Scientist: The target is small nuclear ribonucleoprotein G from Tremellales: MSRVAQPELKKFMDRRLFLHLQGGRNVSGVLRGFDMFLNLVVDNAYEELGAGIRKPCGMVVIRGNSVSSMELLDSMRV

The starting antibody Fv, numbered sequentially along each chain, is: VH: EVQLVESGGGLVQPGGSLRLSCAASGFTGDYGATHWVRQAPGKGLEWVASINLEEGYTYYADSVKGRFTISADTSKNTAYLQMNSLRAEDTAVYYCARFTVESPGRRTFYWGQGTLVTVSS VL: DIQMTQSPSSLSASVGDRVTITCRASQSIFGFFAWYQQKPGKAPKLLIYSANSLQSGVPSRFSGSRSGTDFTLTISSLQPEDFATYYCQQDYYPRFTFGQGTKVEIK

Predicted starting complex, target first:
């Protein structure tokens, strides 16, 4: 998915997102806030390692410039 | 060098048991899982079972649930597949595969050479 | 469980042809998707991981792409050694699934 503009981020507040980060990293979590530079506050976050392996990260701040793209999670599966 | 070596395959009668081993060496990284994937003669790949090496959680395909048990001995860097109540349809080459996270964003799978299990009267 | 629908089941092509194989996931798996090559009597060999990342040692004529739940393996110029069966696989959920396979035959 491509980058999203700030108005589109407002629609994603309190929604669970899948974030594709620079360097091939992936994080999922609930969007709790963002600033004008699109830095994100993400709660109940997990580093998504693949093969069903998720590392809990708690609440994290993600720098806007590290986000390659984001996707809404339609449903959460374990 | 990274290696996975399966062993324990052979000929067994229906209803019998076998224990497969997957010995691993040369792996780096803290997070991973071991998987068993089988391939019946002339058929495609079928996932069988997985074990999360850090937490020990296990997962099974419906076709083997209740009959097969995956386990791991991290001190020997070896995973096992205990196969009970074997049936003719379990005849296959059994591969072990190891998922690893070698660095942030770099995920890979390594595969062993496979071991043949034949279930026949 | 998630289904991985791979097509075609087989294809014939000449050396030098561009070959495309597709795979569709029945649910979102994001980029947790791999392509494998398997030759008779050998274990599967990882070609593409994370949907579009080329595994070390794999020739650059192989590439992968993703559009939503649709995934594509492309061989830009088919070589004689590419005669094999190709499998797609999702690795997002703990219960792995593979596509049915695509046999590539060289005319």
């Amino acid at each position: 998915m491509s980058r999203v503009a700030q108005p589109e981020l407002k629609k994603f507040m309190d929604r669970r997102l899948f974030l594709h980060l620079q360097g091939g990293r992936n994080v999922s979590g609930v969007l709790r806030g963002f600033d004008m530079f699109l830095n994100l506050v993400v709660d109940n976050a997990y580093e998504e390692l693949g093969a069903g392996i998720r590392k809990p990260c708690g609440m994290v701040v993600i720098r806007g410039n590290s986000v390659s793209s984001m996707e809404l999670l339609d449903s959460m599966r374990v | 060098e990274v290696q996975l070596v399966e062993s324990g395959g052979g000929l067994v009668q229906p209803g019998g048991s076998l224990r497969l081993s997957c010995a691993a060496s040369g792996f780096t990284g803290d997070y991973g899982a071991t998987h068993w994937v089988r391939q019946a003669p002339g058929k495609g790949l079928e996932w069988v079972a997985s074990i999360n090496l850090e937490e020990g959680y296990t997962y099974y395909a419906d076709s083997v649930k209740g009959r097969f048990t995956i386990s791991a001995d991290t001190s020997k860097n070896t995973a096992y597949l205990q196969m009970n109540s074997l049936r003719a349809e379990d005849t296959a080459v059994y591969y072990c595969a190891r998922f690893t996270v070698e660095s942030p964003g770099r995920r890979t799978f390594y595969w062993g050479q496979g071991t043949l299990v034949t279930v026949s009267s | 469980d998630i289904q991985m629908t791979q097509s075609p089941s087989s294809l014939s092509a000449s050396v030098g042809d561009r070959v495309t194989i597709t795979c569709r996931a029945s649910q979102s798996i994001f980029g947790f998707f791999a392509w494998y090559q398997q030759k008779p009597g050998k274990a599967p060999k990882l070609l593409i991981y994370s949907a579009n990342s080329l595994q070390s040692g794999v020739p650059s004529r192989f590439s992968g792409s993703r559009s939503g739940t649709d995934f594509t393996l492309t061989i830009s110029s088919l070589q004689p050694e590419d005669f094999a069966t190709y499998y797609c696989q999702q690795d997002y959920y703990p219960r792995f699934t593979f596509g049915q396979g695509t046999k590539v035959e060289i005319k």

Colleague: All structures and binding effects here are predictions from modelled interfaces, not measurements.

Scientist: The first round changes heavy Phe99 to Ile and light Phe96 to Met. What do the phenylalanines touch, and what happens?

Colleague: Heavy Phe99 lies against target Leu49, Gly50, Ala51 and Ile53, and light Phe96 against Ala51. Predicted binding is reduced, so the starting design remains the baseline. The variant has no reliable placement, and either lost ring could be responsible.

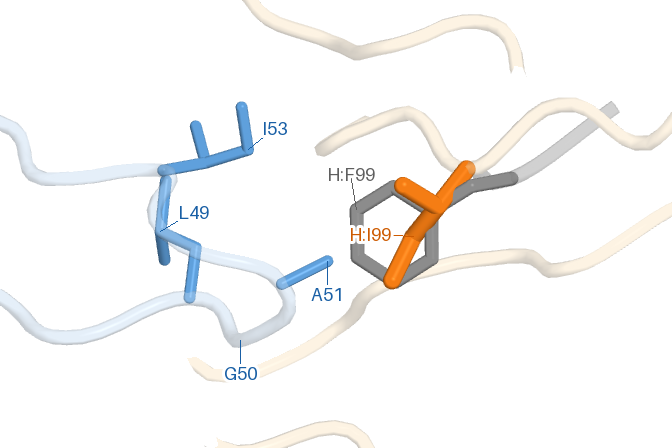
Heavy Phe99 to Ile beside target Leu49, Gly50, Ala51 and Ile53, with the old side chain gray, the new one orange and target residues blue. Throughout, dashed lines are the polar contacts of just the one model drawn; the description keeps to bonds found in a majority of the models.

Scientist: What about light Tyr93 to Ser, where the tyrosine only grazes target Gly52?

Colleague: Predicted binding is improved, and Ser93 joins the baseline. It brushes target Ala51 and Gly52, too little to explain the gain. A smaller residue may let its loop settle more easily.

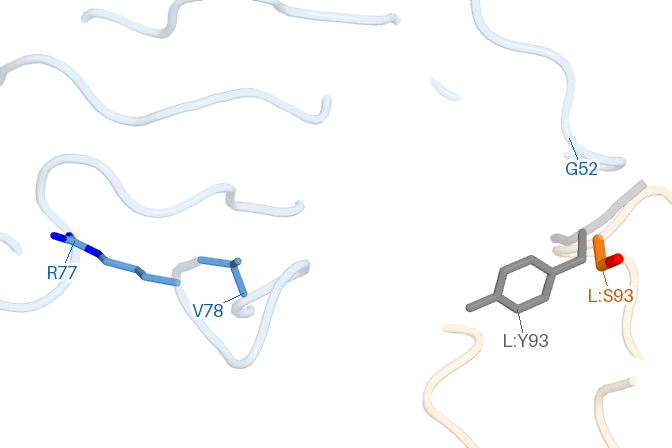
Light Tyr93 to Ser, with target Gly52, Arg77 and Val78.

Scientist: Next come heavy Phe99 to Leu and heavy Gly105 to Asn.

Colleague: Phe99 now covers target Gly50, Ala51 and Ile53, while Gly105 skims Gly23, Gly24 and Arg25. Predicted binding is much weaker, with no dependable pose. Leucine may cover less than the ring, or the loop may need glycine's flexibility.

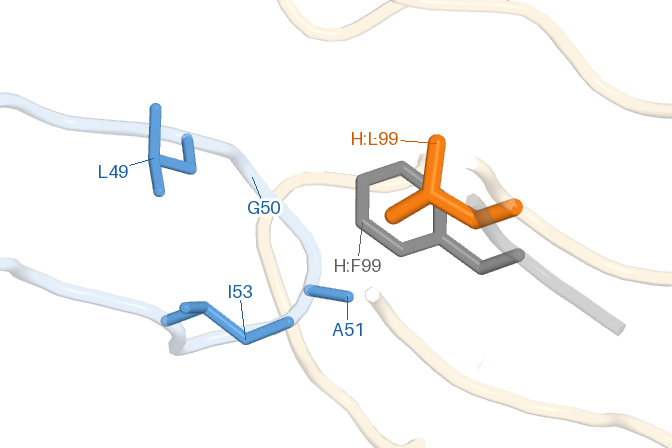
Heavy Phe99 to Leu, with target Leu49, Gly50, Ala51 and Ile53.

Scientist: And heavy Pro104 to Asp with light Phe96 to Arg?

Colleague: The proline rests on target Arg25, the phenylalanine on Ala51. This pair is expected to hurt badly. Aspartate could in principle pair with Arg25, but the complex is too uncertain to tell. Placing arginine's charge beside a nonpolar alanine may be costly.

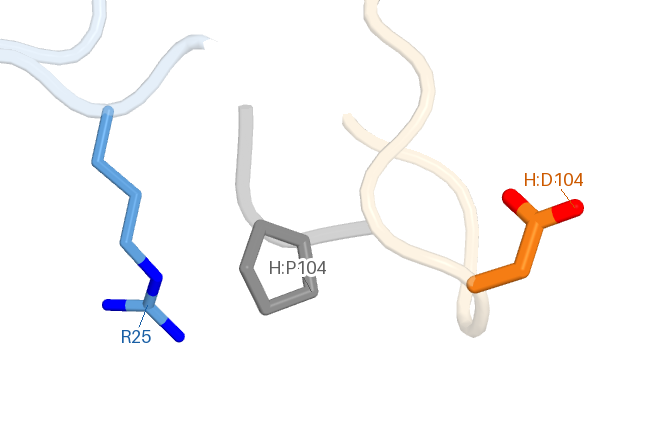
Heavy Pro104 to Asp near target Arg25, with the variant laid onto the earlier design's pose.

Scientist: Suppose light Phe30 and light Phe32 both go to Trp.

Colleague: Phe30 contacts target Phe18, Glu71 and Leu73; Phe32 contacts Phe18, Asn26, Glu48 and Gly50. Predicted binding is greatly reduced, and the antibody finds no convincing position. Two larger rings may crowd the space around Phe18.

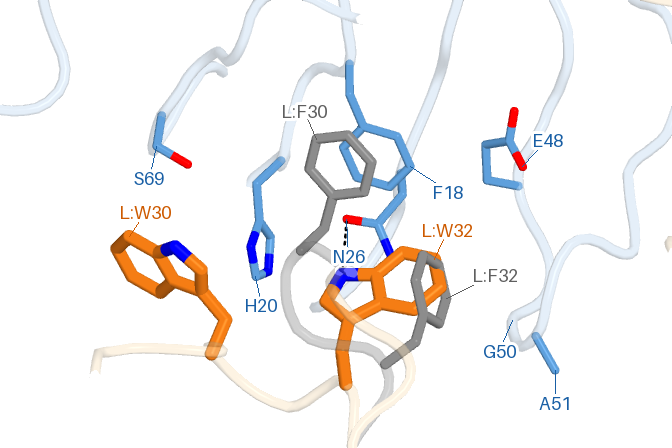
Light Phe30 to Trp and Phe32 to Trp, with target residues including Phe18, Asn26, Glu48 and Gly50.

Scientist: How does light Pro94 to Trp fare? The proline sits against target Ala51 and Gly52.

Colleague: Predicted binding is far weaker. Tryptophan keeps only the Gly52 contact, and its bulk probably fits poorly against this target loop.

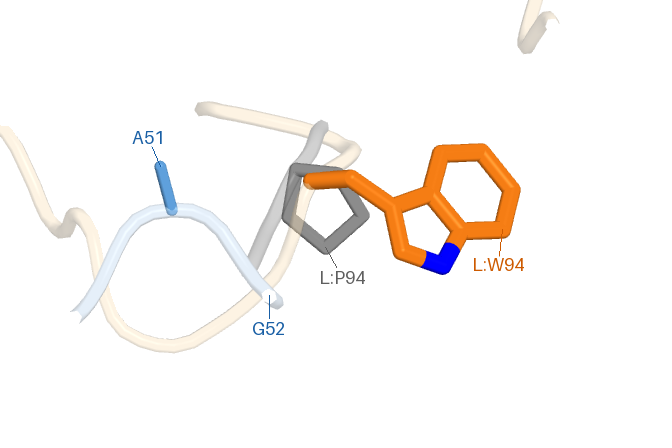
Light Pro94 to Trp, with target Ala51 and Gly52.

Scientist: Then light Ser28 to Glu, together with light Tyr92 to Gly?

Colleague: Ser28 is just within reach of target Glu71, and Tyr92 shares a backbone hydrogen bond with target Gly52. The mutations are expected to hurt severely. No trustworthy pose emerges, but glutamate might repel Glu71, and glycine might loosen the bonded backbone.

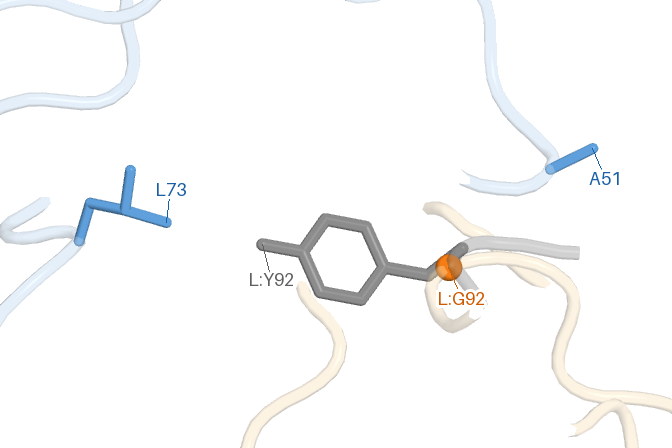
Light Tyr92 to Gly near target Ala51 and Leu73, with the variant laid onto the earlier design's pose.

Scientist: What of light Asp91 to Arg with light Tyr92 to Ser?

Colleague: Their backbones bond to those of target Ala51 and Gly52, respectively. Predicted binding is sharply reduced, leaving the arrangement unresolved. Side chains help set a loop's shape, so either change could disturb that pairing.

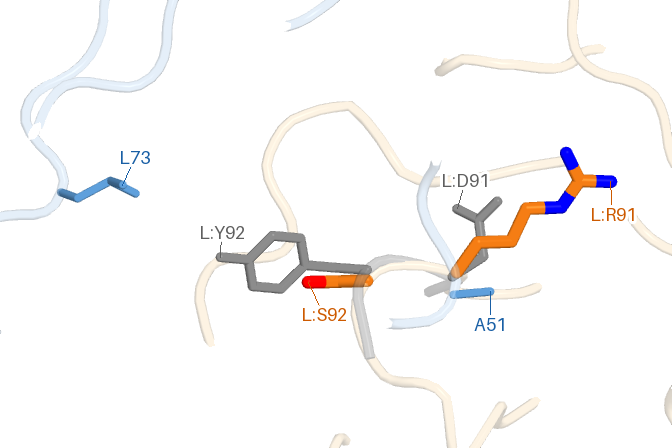
Light Asp91 to Arg and Tyr92 to Ser, with target Ala51 and Leu73.

Scientist: Now take light Pro94 to Gln and light Phe96 to Leu.

Colleague: Both original residues touch target Ala51, and the proline also meets Gly52. Predicted binding is stronger, so both mutations enter the baseline. Gln94 lies against Gly52 and hydrogen-bonds to its backbone, while Leu96 makes no lasting contact. Light Asp91 gains packing and another hydrogen bond at Ala51, and takes over the Gly52 backbone bond from light Tyr92. The loop seems to fit better, though neither mutation can be credited alone.

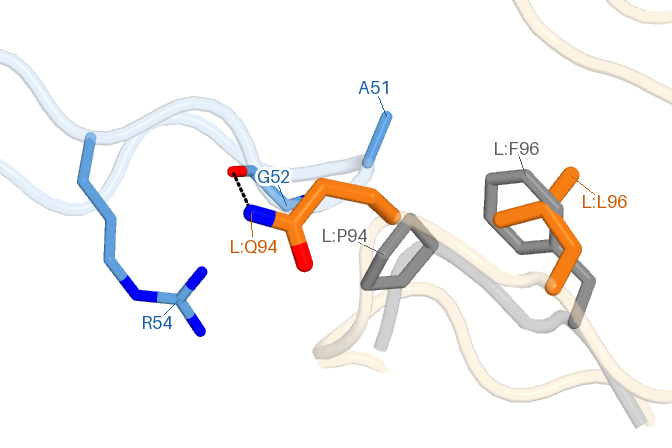
Light Pro94 to Gln and Phe96 to Leu, with target Ala51, Gly52 and Arg54.

Scientist: What happens with heavy Tyr31 to Val and light Gly31 to Asn?

Colleague: The tyrosine leans on target Leu49 and Lys55; the glycine has no consistent partner. The pair is expected to help, and both are carried forward. Heavy Val31 nestles against target Leu49 and Ile53, a natural match of nonpolar side chains, and light Asn31 reaches target His20. Either could supply the gain.

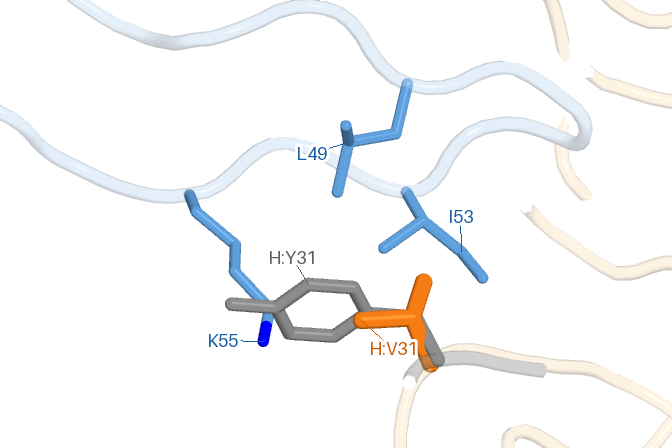
Heavy Tyr31 to Val, with target Leu49, Ile53 and Lys55.

Scientist: Heavy Glu102 makes no regular contact with the target. What if it goes to Tyr?

Colleague: Predicted binding is essentially unchanged, and the baseline keeps glutamate. Tyrosine finds no partner either, which probably explains the indifference.

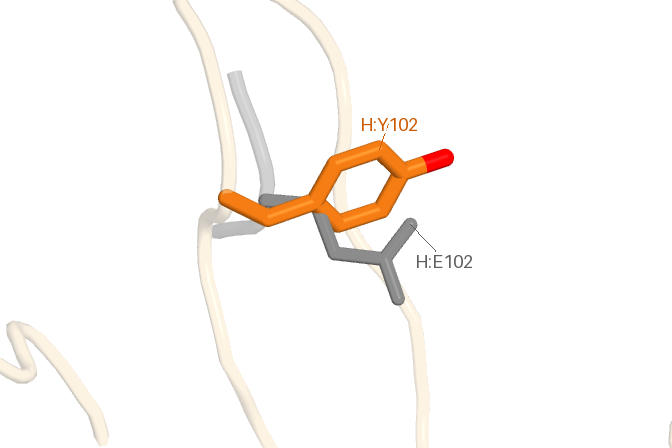
Heavy Glu102 to Tyr, with no target residue close enough to be drawn.

Scientist: How about heavy Asn52 to Met, with light Ser93 back to Tyr?

Colleague: The asparagine grazes target Ile53, and the serine Ala51 and Gly52. Predicted binding is weaker. Met52 does settle against Ile53, but light Asp91 loses its added contacts and the Gly52 backbone bond returns to light Tyr92. That fits the earlier preference for serine at light 93, though methionine may contribute.

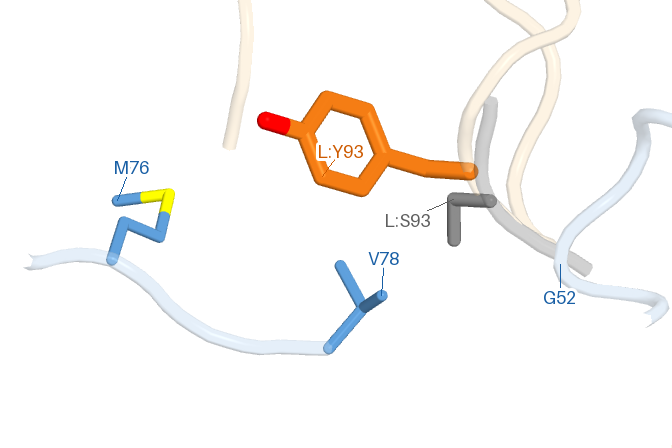
Light Ser93 to Tyr, with target Gly52, Met76 and Val78.

Scientist: And light Phe32 to Asp by itself? That ring spans target Phe18, Asn26, Glu48 and Gly50.

Colleague: It is expected to hurt a great deal. The ring's contacts vanish and aspartate puts a negative charge near Glu48. Heavy Arg107 picks up target Gly50, apparently too little to offset lost packing and repulsion.

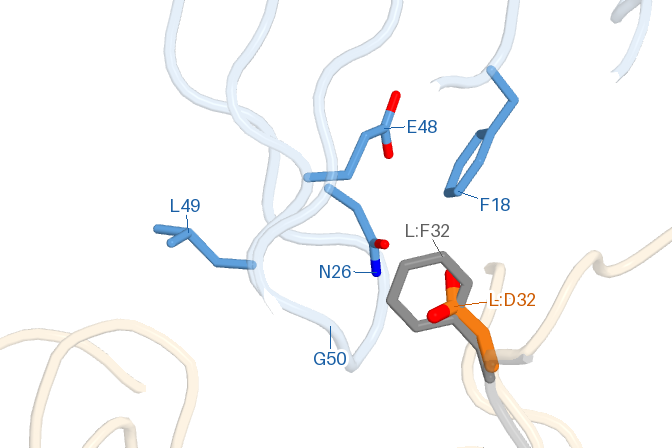
Light Phe32 to Asp, with target Phe18, Asn26, Glu48, Leu49 and Gly50.

Scientist: What follows from heavy Asn52 to Thr and heavy Phe99 to Val?

Colleague: Asn52 skims target Ile53, while Phe99 covers Gly50, Ala51 and Ile53. Predicted binding is much reduced. Thr52 still skims Ile53, but Val99 scarcely reaches Ala51, and light Tyr92 regains its Gly52 bond. The lost ring is the likelier cause, although it never changes alone.

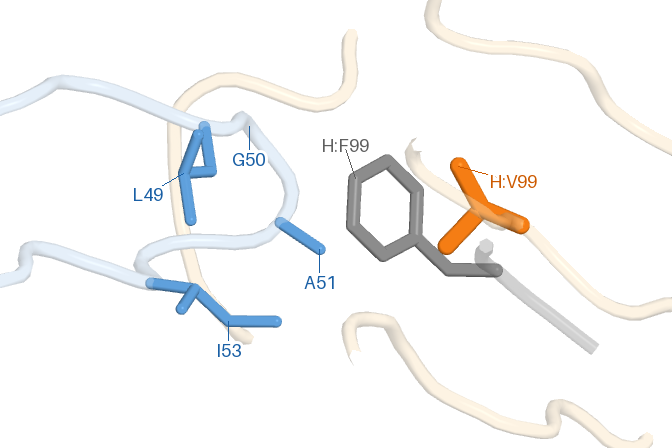
Heavy Phe99 to Val, with target Leu49, Gly50, Ala51 and Ile53.

Scientist: Consider heavy Gly32 to Phe alongside light Phe32 to Tyr.

Colleague: The glycine lightly meets target Ile53, and the light-chain ring has its contacts with Phe18, Asn26, Glu48 and Gly50. Predicted binding is far weaker. Yet heavy Phe32 gains target Leu49, Ile53 and Lys55, and light Tyr32 keeps the packing and adds hydrogen bonds to Asn26 and the Glu48 backbone. Light Asp91 loses a hydrogen bond each to target Ala51 and Gly52, so the added bulk may shift the fit. The contacts don't fully explain so large a drop.

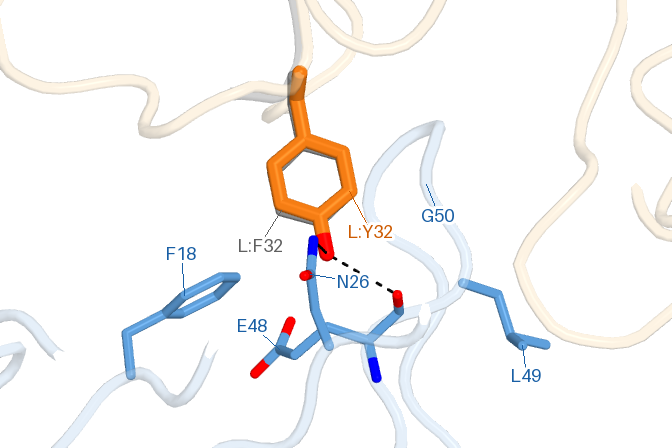
Light Phe32 to Tyr, with target Phe18, Asn26, Glu48, Leu49 and Gly50.

Scientist: What about light Phe30 to Tyr with light Phe32 to Leu, the two rings flanking target Phe18?

Colleague: Predicted binding is about the same, so the baseline stands. Leu32 holds only Phe18, but Tyr30 keeps Phe18, Glu71 and Leu73 and hydrogen-bonds to the target Leu72 backbone. Light Asn31 also bonds to target Asn26. These bonds may compensate for the reduced packing.

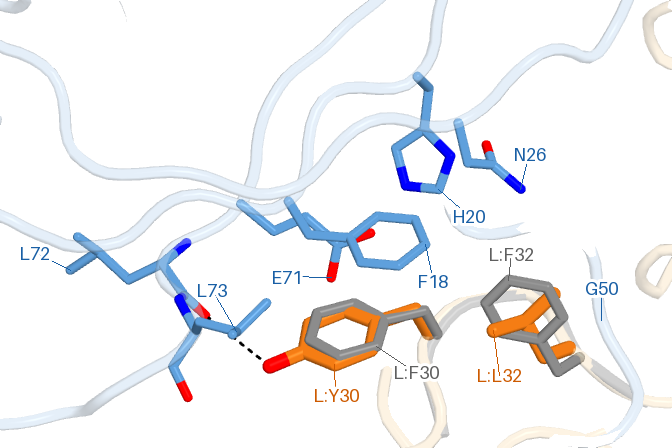
Light Phe30 to Tyr and Phe32 to Leu, with target residues including Phe18, Asn26, Glu71, Leu72 and Leu73.

Scientist: Heavy Ala33 is at the fringe of target Ile53. What does changing it to Ser do?

Colleague: Predicted binding is effectively unchanged, and alanine stays. Serine brushes target Ala51 and Ile53, probably too lightly to matter.

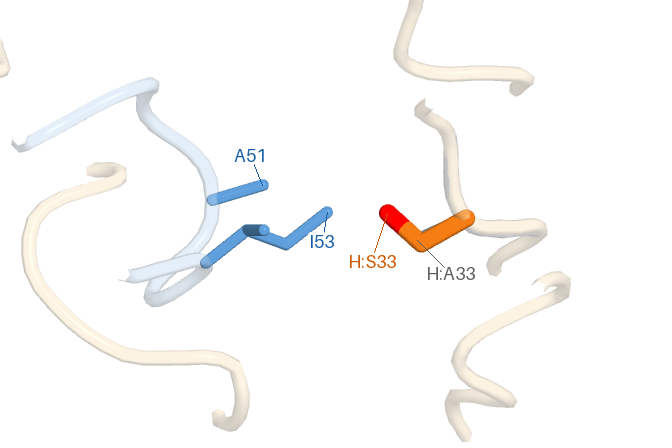
Heavy Ala33 to Ser, with target Ala51 and Ile53.

Scientist: And light Gln94 to Glu, where glutamine touches target Gly52 and bonds to its backbone?

Colleague: Predicted binding holds about level, so glutamine remains. Glu94 keeps the packing without the hydrogen bond, and light Asp91 loses its packing against target Ala51 and its Gly52 backbone bond. Those contacts therefore seem dispensable here, which cautions against explaining earlier rounds by them alone.

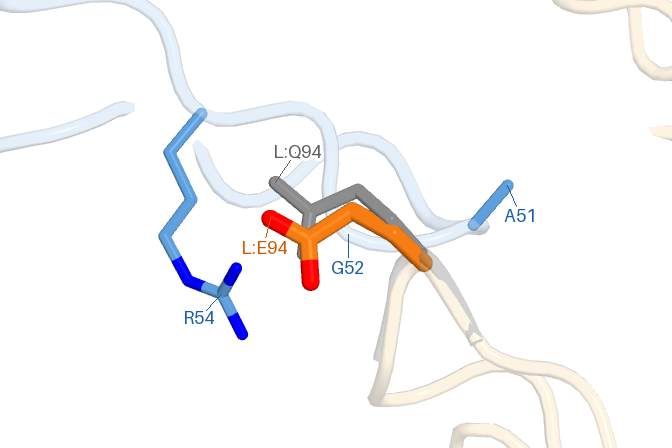
Light Gln94 to Glu, with target Ala51, Gly52 and Arg54.

Scientist: Which design comes out best overall?

Colleague: The one carrying heavy Val31 and light Asn31, Ser93, Gln94 and Leu96. Its modelled interface is confident and its predicted binding far stronger than at the start: VH: EVQLVESGGGLVQPGGSLRLSCAASGFTGDVGATHWVRQAPGKGLEWVASINLEEGYTYYADSVKGRFTISADTSKNTAYLQMNSLRAEDTAVYYCARFTVESPGRRTFYWGQGTLVTVSS VL: DIQMTQSPSSLSASVGDRVTITCRASQSIFNFFAWYQQKPGKAPKLLIYSANSLQSGVPSRFSGSRSGTDFTLTISSLQPEDFATYYCQQDYSQRLTFGQGTKVEIK

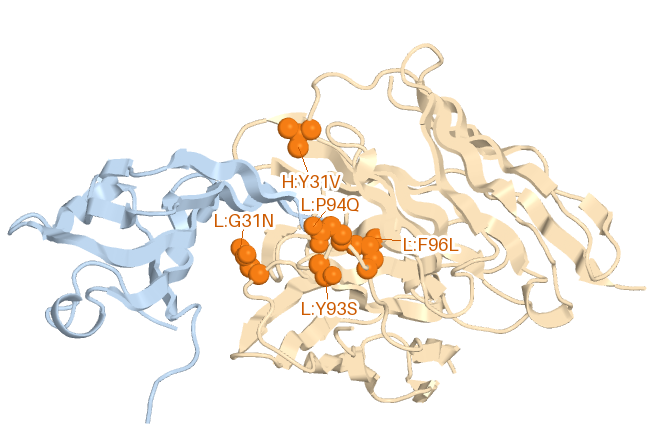
The final complex, with the target pale blue, the binder pale orange and side chains that differ from the start as orange spheres.

Scientist: So what does this target want from a binder?

Colleague: The predictions favor a close fit around target Leu49 to Ile53, with an aromatic ring at heavy 99 and compact nonpolar residues at heavy 31 and 101. On the light chain, they favor Asp91 bonding to the backbone of target Ala51 and Gly52, Tyr92 against target Arg54, a small serine at 93, and glutamine or glutamate at 94 alongside Leu96.

Target Phe18 suits hydrophobic cover from light 30 and 32, either two phenylalanines or tyrosine with leucine, while light Asn31 meets target His20. Salt bridges join light Arg66 to target Glu71 and heavy Glu54 to target Lys55, though no round tests them.

The predictions argue against negative charge at light 32, tryptophan at light 94 or at both light 30 and 32, and, less certainly because they come from paired mutations, aliphatic replacements at heavy 99 or changes at light 91 and 92.